# A minibinder against a Streptomyces cupredoxin-like protein

The target is an EfeO-type cupredoxin-like domain-containing protein from Streptomyces, possibly just one domain of it.

Target sequence: MAPATPGAPVASNGVAIAGFAFSPSTLTVSKGTTVTWVNEDRAPHTVTGAGGLNSPVLRGGDSYSFTFHSAGTFSYGCDIHSFMHGTVVVK

Starting sequence of the 92-residue minibinder: QTYELELKKIAKKEPELRKILKRLEKHHFYPAAIANENGILEIAITEYDENDPSDYDFKVYPFNINVKGKSKKEQLKIIMKTLKKFIKKHIQ

Predicted complex (target, then binder):
């Protein structure tokens, strides 16, 4: 019997950038996971922080993907809006 | 510790704010409002022209207002007053 779950969300490792916030603000993933950020605001944002997170400017609808190869806690934010903060926890 | 006041969500129930946000966005201004536990309301208005691909140094207009002891309804009035003043200064 195959244990596969139909319809498993590919975007379960996704972060929305909306309302000048990262959602979820803390995302927990396993090593080797690729996390994708999508800017849903019209305003520009970046994903900048620990672990080599260094997106280009993400305009409305743009996305950025990063693969986490090491366990750790990786804090990040937006270079344009210093009040925006997020965290990826890699186990 | 800070939390964001979701202006677009609030605007669904506040027609005056909705009109203010639409006017600001028409002129390439994108406001956000953040309240922190120390009673400071931070309003940040980002100027960004999506039709100018060379614009990498986005201008942000900060406003920090002491709202200690004020309700969320009073804070909303302060936000709208600040944005209206901004419109008068920057949009005619």
């Amino acid at each position: 019997m195959a244990p596969a779950t139909p319809g498993a969300p590919v975007a379960s490792n996704g972060v929305a950038i909306a309302g000048f916030a990262f959602s979820p603000s803390t995302l927990t993933v396993s090593k080797g996971t690729t996390v994708t950020w999508v800017n849903e605001d019209r305003a520009p944002h970046t994903v900048t922080g620990a672990g080599g997170l260094n997106s280009p400017v993400l305009r409305g609808g743009d996305s950025y993907s990063f693969t986490f190869h090491s366990a750790g806690t990786f804090s990040y934010g937006c270079d344009i809006h210093s009040f925006m903060h997020g965290t990826v926890v890699v186990k | 510790q800070t939390y964001e006041l979701e202006l677009k969500k609030i605007a669904k129930k506040e027609p005056e704010l909705r009109k203010i946000l639409k006017r600001l966005e028409k002129h390439h201004f994108y406001p956000a409002a953040i309240a922190n536990e120390n009673g400071i309301l931070e309003i940040a208005i980002t100027e960004y022209d999506e039709n100018d691909p060379s614009d990498y140094d986005f201008k942000v207009y900060p406003f920090n207002i002491n709202v200690k002891g004020k309700s969320k309804k009073e804070q909303l009035k302060i936000i709208m007053k600040t944005l209206k003043k901004f419109i008068k200064k920057h949009i005619q």

The site is built mostly from target loops. It offers a nonpolar surface made of Phe20, Ala21, Ala43, Pro44, Pro56, Val57, Ile80 and Phe83, along with the polar His81 and the charged Arg42 and Arg59. All structures and binding effects described here are computed, not measured. Each mutant is compared with the baseline, the best design up to that point.

## The strands and their surroundings

The first mutant carries T46R, and predicted affinity falls sharply. The binder's Thr46, on strand 3, hydrogen-bonds to target His81, whereas the arginine version cannot be placed reliably on the target. A long, charged side chain probably does not fit where a compact polar one sat.

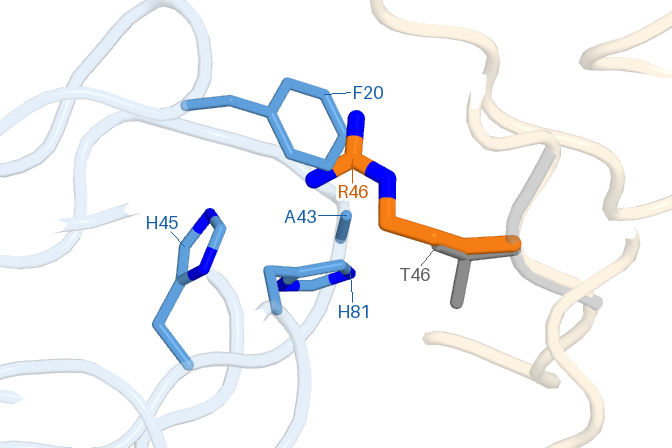
T46R laid onto the baseline pose, with the old side chain gray, the new one orange and target Phe20, Ala43, His45 and His81 blue. Here and below, any dashes link polar atoms that lie close in one sampled model; only those that persist from model to model count as bonds in the text.

With V60L, the predicted effect is negative. Val60, on binder strand 4, only grazes target Ile80, and with leucine the binding mode becomes uncertain. So light a contact does not explain the loss.

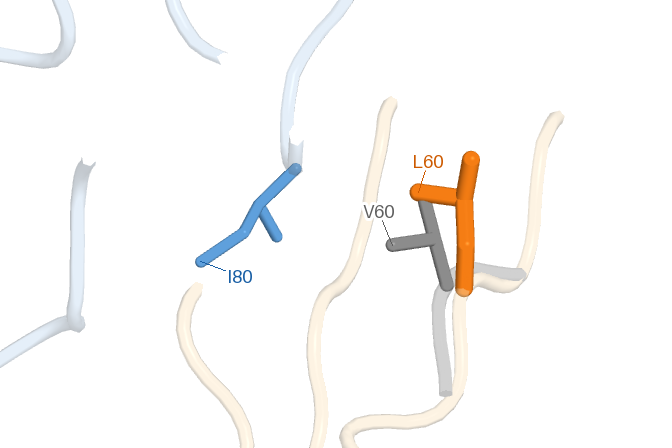
V60L overlaid on the baseline pose, beside target Ile80.

Combining E25W and A44L lowers predicted affinity. In the baseline, Glu25 on helix 2 forms a salt bridge with target Arg42, and Ala44 on strand 3 brushes target Phe83. The mutant has no well-defined complex, and lost charge, added bulk or both could be responsible.

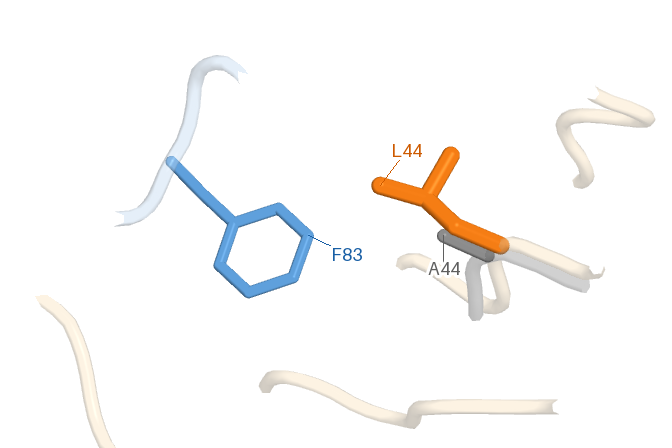
A44L with target Phe83.

L5F leaves predicted affinity essentially unchanged. Neither leucine nor phenylalanine at this binder loop position makes lasting contact with the target, which fits the neutral result. The baseline keeps leucine.

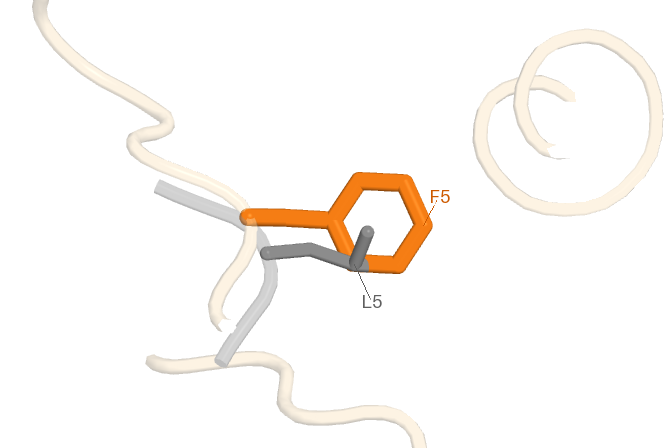
L5F, with no target residue near enough to draw.

Predicted affinity is lower with P31F. The binder's Pro31, on strand 2, has only marginal contact with target Phe20, and the mutant's placement is unreliable. Proline may matter for the local shape of the binder, though the contacts cannot show this.

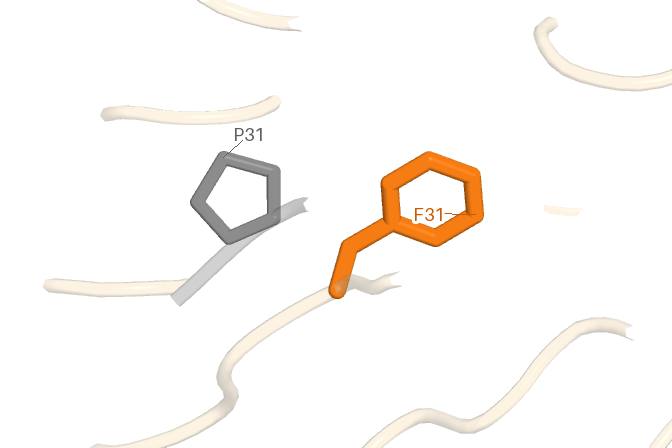
P31F, with no target residue within drawing range.

## Side chains facing target Arg42, Pro44 and Phe83

Y30A has a negative predicted effect. The ring of Tyr30, on binder strand 2, lies against target Arg42 and Ala43. A methyl group presumably cannot cover that surface, and the model no longer settles on a binding mode.

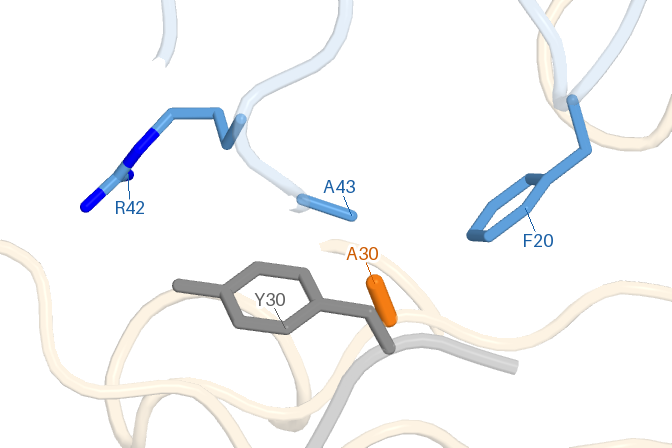
Y30A with target Phe20, Arg42 and Ala43.

On introducing I34E, predicted affinity falls. Ile34, further along binder strand 2, rests on target Phe83, while the glutamate mutant docks uncertainly. A carboxylate is costly to strip of water and is probably a poor neighbor for that ring.

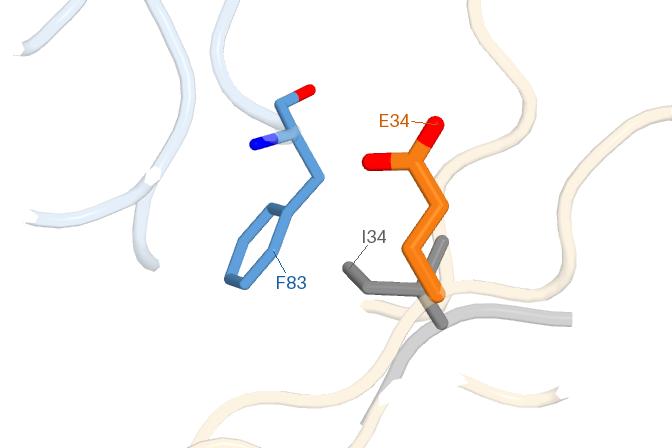
I34E beside target Phe83.

For Y48I, the predicted effect is negative. The binder's loop residue Tyr48 lies across target Pro44 and Arg59 and hydrogen-bonds to the arginine. Isoleucine is hydrophobic but lacks the reach, flat face and hydroxyl, which may be why no dependable complex emerges.

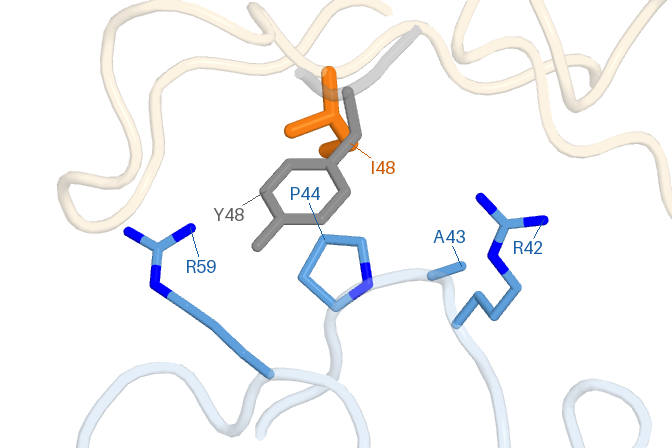
Y48I laid onto the baseline pose, with target Arg42, Ala43, Pro44 and Arg59.

I34T gives about the same predicted affinity as the baseline, which is still the starting design. Threonine touches target Phe83 more lightly than isoleucine does. Taken with I34E, this suggests that the position tolerates a smaller, neutral, branched residue more readily than a negative charge.

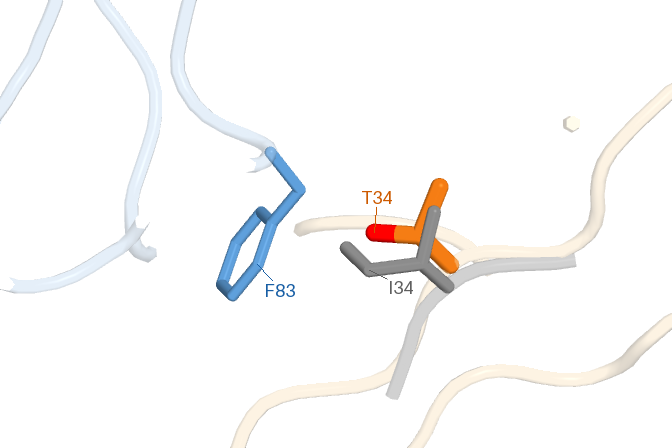
I34T beside target Phe83.

## The loop along target Arg59

With D52S, predicted affinity rises. The binder's Asp52 only skims target Arg59, but Ser52 makes a backbone hydrogen bond with it. Binder Glu50 and Ser54 also gain backbone hydrogen bonds to that arginine as Pro53 loses its own, and binder Asp55 settles against target Val57.

Removing an acid near an arginine might look costly, but serine seems to let the loop adopt a shape better suited to backbone bonding. This mutant becomes the baseline.

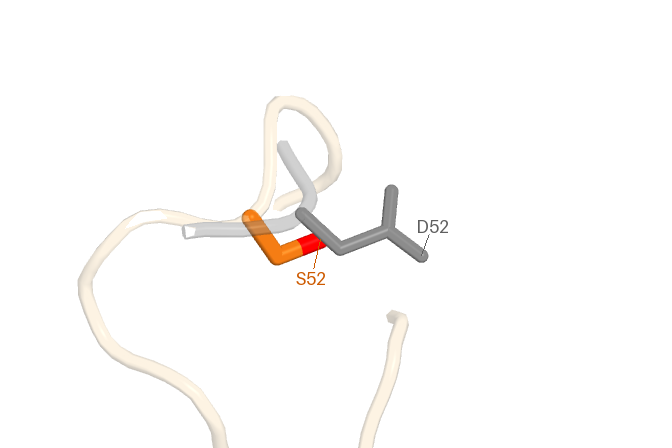
D52S, with no target residue close enough to be shown.

## Contacts across the nonpolar surface

The predicted effect of A32G is neutral. Ala32, on binder strand 2, nestles against target Phe20 and Phe83, which glycine scarcely reaches. Binder Glu42 picks up contact with target Phe83, perhaps compensating. The change is not kept.

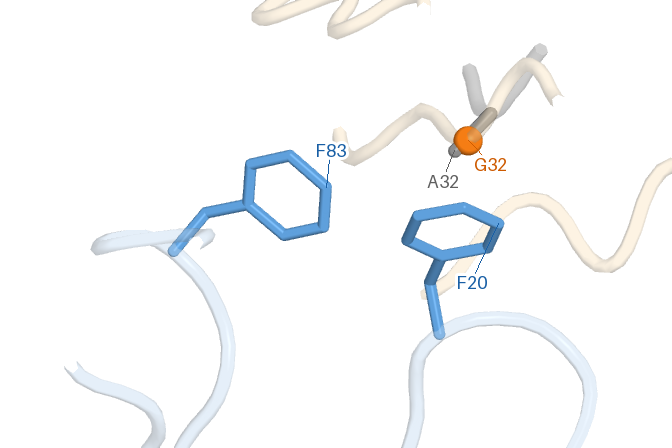
A32G with target Phe20 and Phe83.

Predicted affinity holds steady with F58W. At this binder loop position, tryptophan covers target Pro44 and Ile80 as phenylalanine does, although binder Asp55 stops leaning on target Arg59. There appears to be room for the larger ring but no net benefit, so phenylalanine stays.

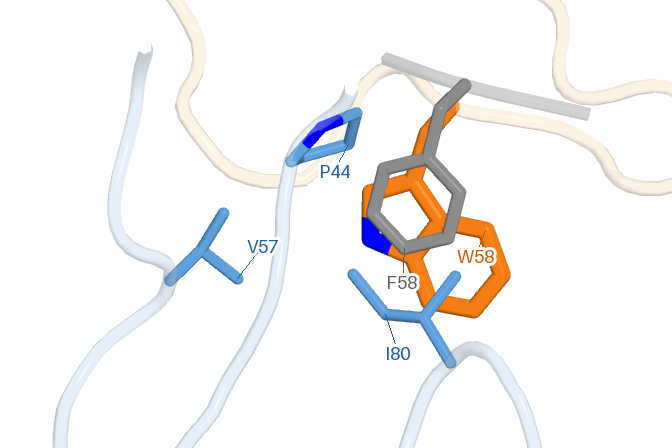
F58W with target Pro44, Val57 and Ile80.

Pairing T46N with F58L makes predicted affinity much lower. In the baseline, binder Thr46 sits against target Pro44 and hydrogen-bonds to His81, while binder Phe58 covers target Pro44 and Ile80. The mutant cannot be docked with confidence. Altered hydrogen-bond geometry and loss of the ring are both plausible causes, and the pair does not separate them.

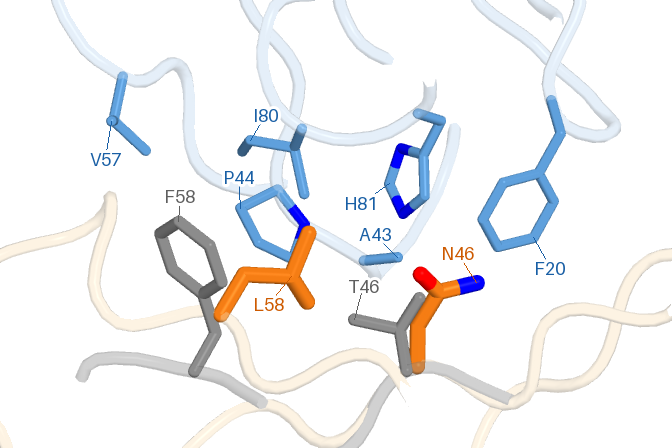
T46N and F58L overlaid on the baseline pose, with target Phe20, Ala43, Pro44, Val57, Ile80 and His81.

Y30P together with E50P has a strongly negative predicted effect. The binder's Tyr30 lies on target Arg42 and Ala43 and hydrogen-bonds to the arginine. Its loop residue Glu50 forms a salt bridge with the same arginine and a backbone hydrogen bond with target Arg59. The prolines remove both side chains and may also distort the backbone. The complex becomes ill-defined, but neither change can be blamed alone.

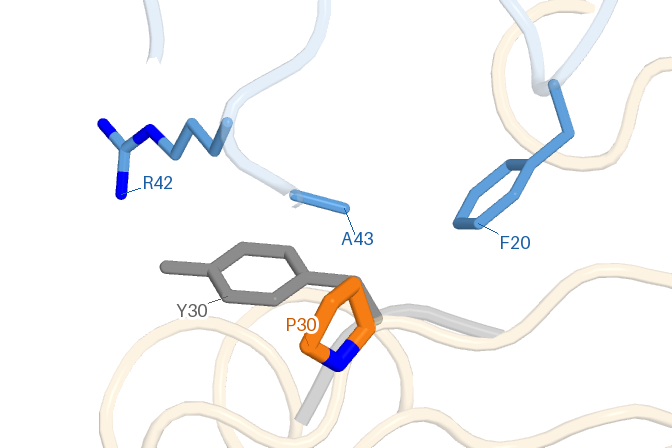
Y30P with target Phe20, Arg42 and Ala43.

When I34H and F58R are combined, predicted affinity falls steeply. Binder Ile34 contacts target Phe83, and binder Phe58 contacts target Pro44 and Ile80, whereas the mutant finds no convincing placement. Putting polar or charged groups against these nonpolar patches is the likely problem, though each change's share is unknown.

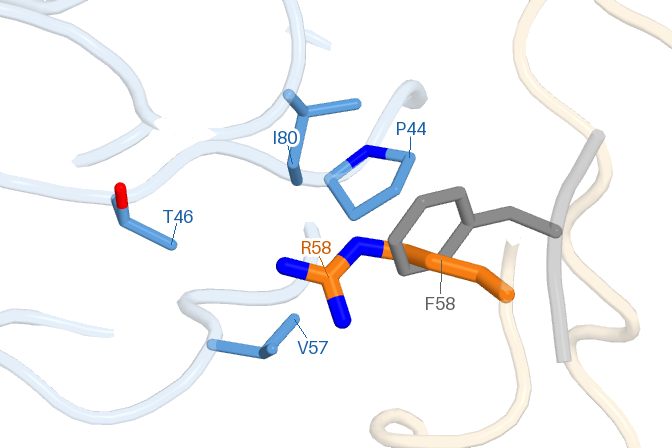
F58R with target Pro44, Thr46, Val57 and Ile80.

## Positions near target Ala21 and Val57

E4H raises predicted affinity. Glu4, on binder strand 1, makes only glancing contact with target Phe20 and Ala21. Histidine sits against that alanine, and binder Tyr30 now also engages target Phe20. A largely neutral ring probably suits this nonpolar spot better than a carboxylate. E4H joins D52S in the baseline.

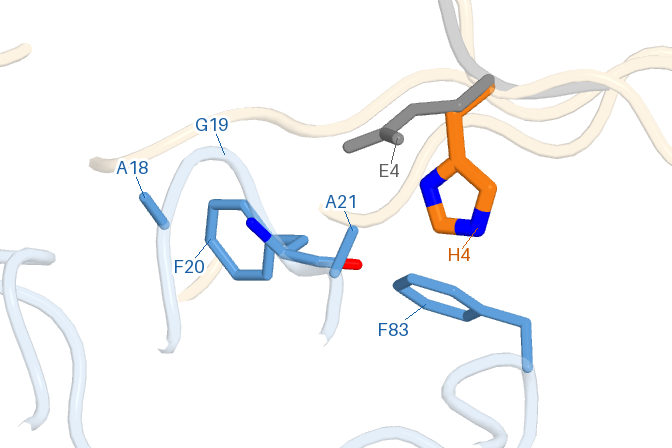
E4H with target Ala18, Gly19, Phe20, Ala21 and Phe83.

For E6K with D55A, both in binder loops, the predicted effect is positive. Binder Glu6 has no persistent target contact, while Lys6 just reaches target Ala21. Binder Asp55 rests on target Val57 and forms a salt bridge with Arg59, and Ala55 gives up the bridge to lie against both. Better nonpolar contact or the binder's shift in charge could contribute, but neither change is tested alone. Both are kept.

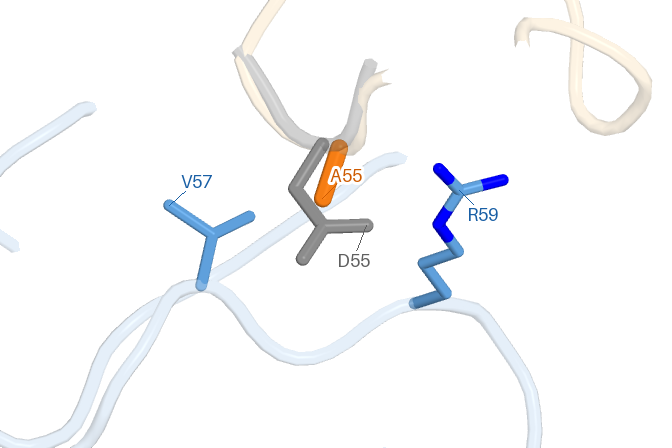
D55A with target Val57 and Arg59.

## The interface as a whole

The best design carries E4H, E6K, D52S and D55A. Its predicted affinity is far higher than that of the starting design, and its interface is modelled with confidence.

Final sequence: QTYHLKLKKIAKKEPELRKILKRLEKHHFYPAAIANENGILEIAITEYDENSPSAYDFKVYPFNINVKGKSKKEQLKIIMKTLKKFIKKHIQ

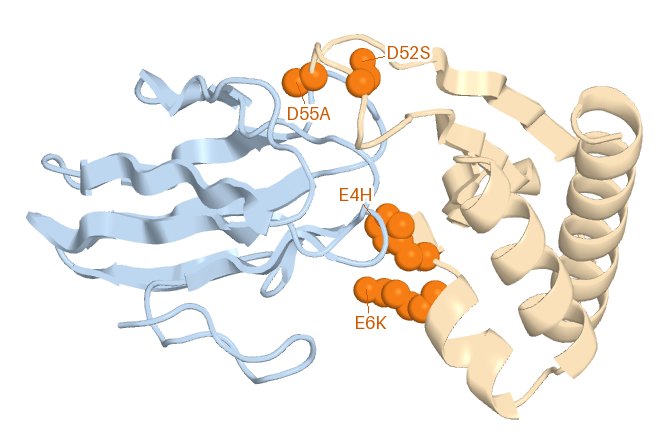
The final complex, with the target pale blue, the binder pale orange and the side chains that differ from the start as orange spheres.

The predictions favor aromatic side chains at binder positions 30, 48 and 58. Binder Tyr30 covers target Phe20, Arg42 and Ala43, and binder Tyr48 spans target Pro44 and Arg59. At 58, either phenylalanine or tryptophan serves against target Pro44 and Ile80. A compact hydrogen-bonding threonine at binder position 46 is favored opposite target His81. Small or branched uncharged residues at binder positions 32, 34 and 44 meet target Phe83, with glycine tolerated at 32 and threonine at 34, and histidine at binder position 4 suits target Ala21.

Around the target's arginines, the favored binder uses Glu50 for a salt bridge to Arg42 and holds Arg59 through backbone hydrogen bonds from loop positions 50 and 52 to 54, with small side chains at 52 and 55. An acid is therefore not needed at every position near an arginine.

On the binder, the predictions argue against arginine at 46, glutamate at 34, removing the ring at 30 or 48, and the bulkier replacements tried at 31 and 60. They also disfavor the combinations that put prolines at 30 and 50, add bulk at 25 and 44, or give up the aromatic ring at 58 alongside a change at 34 or 46.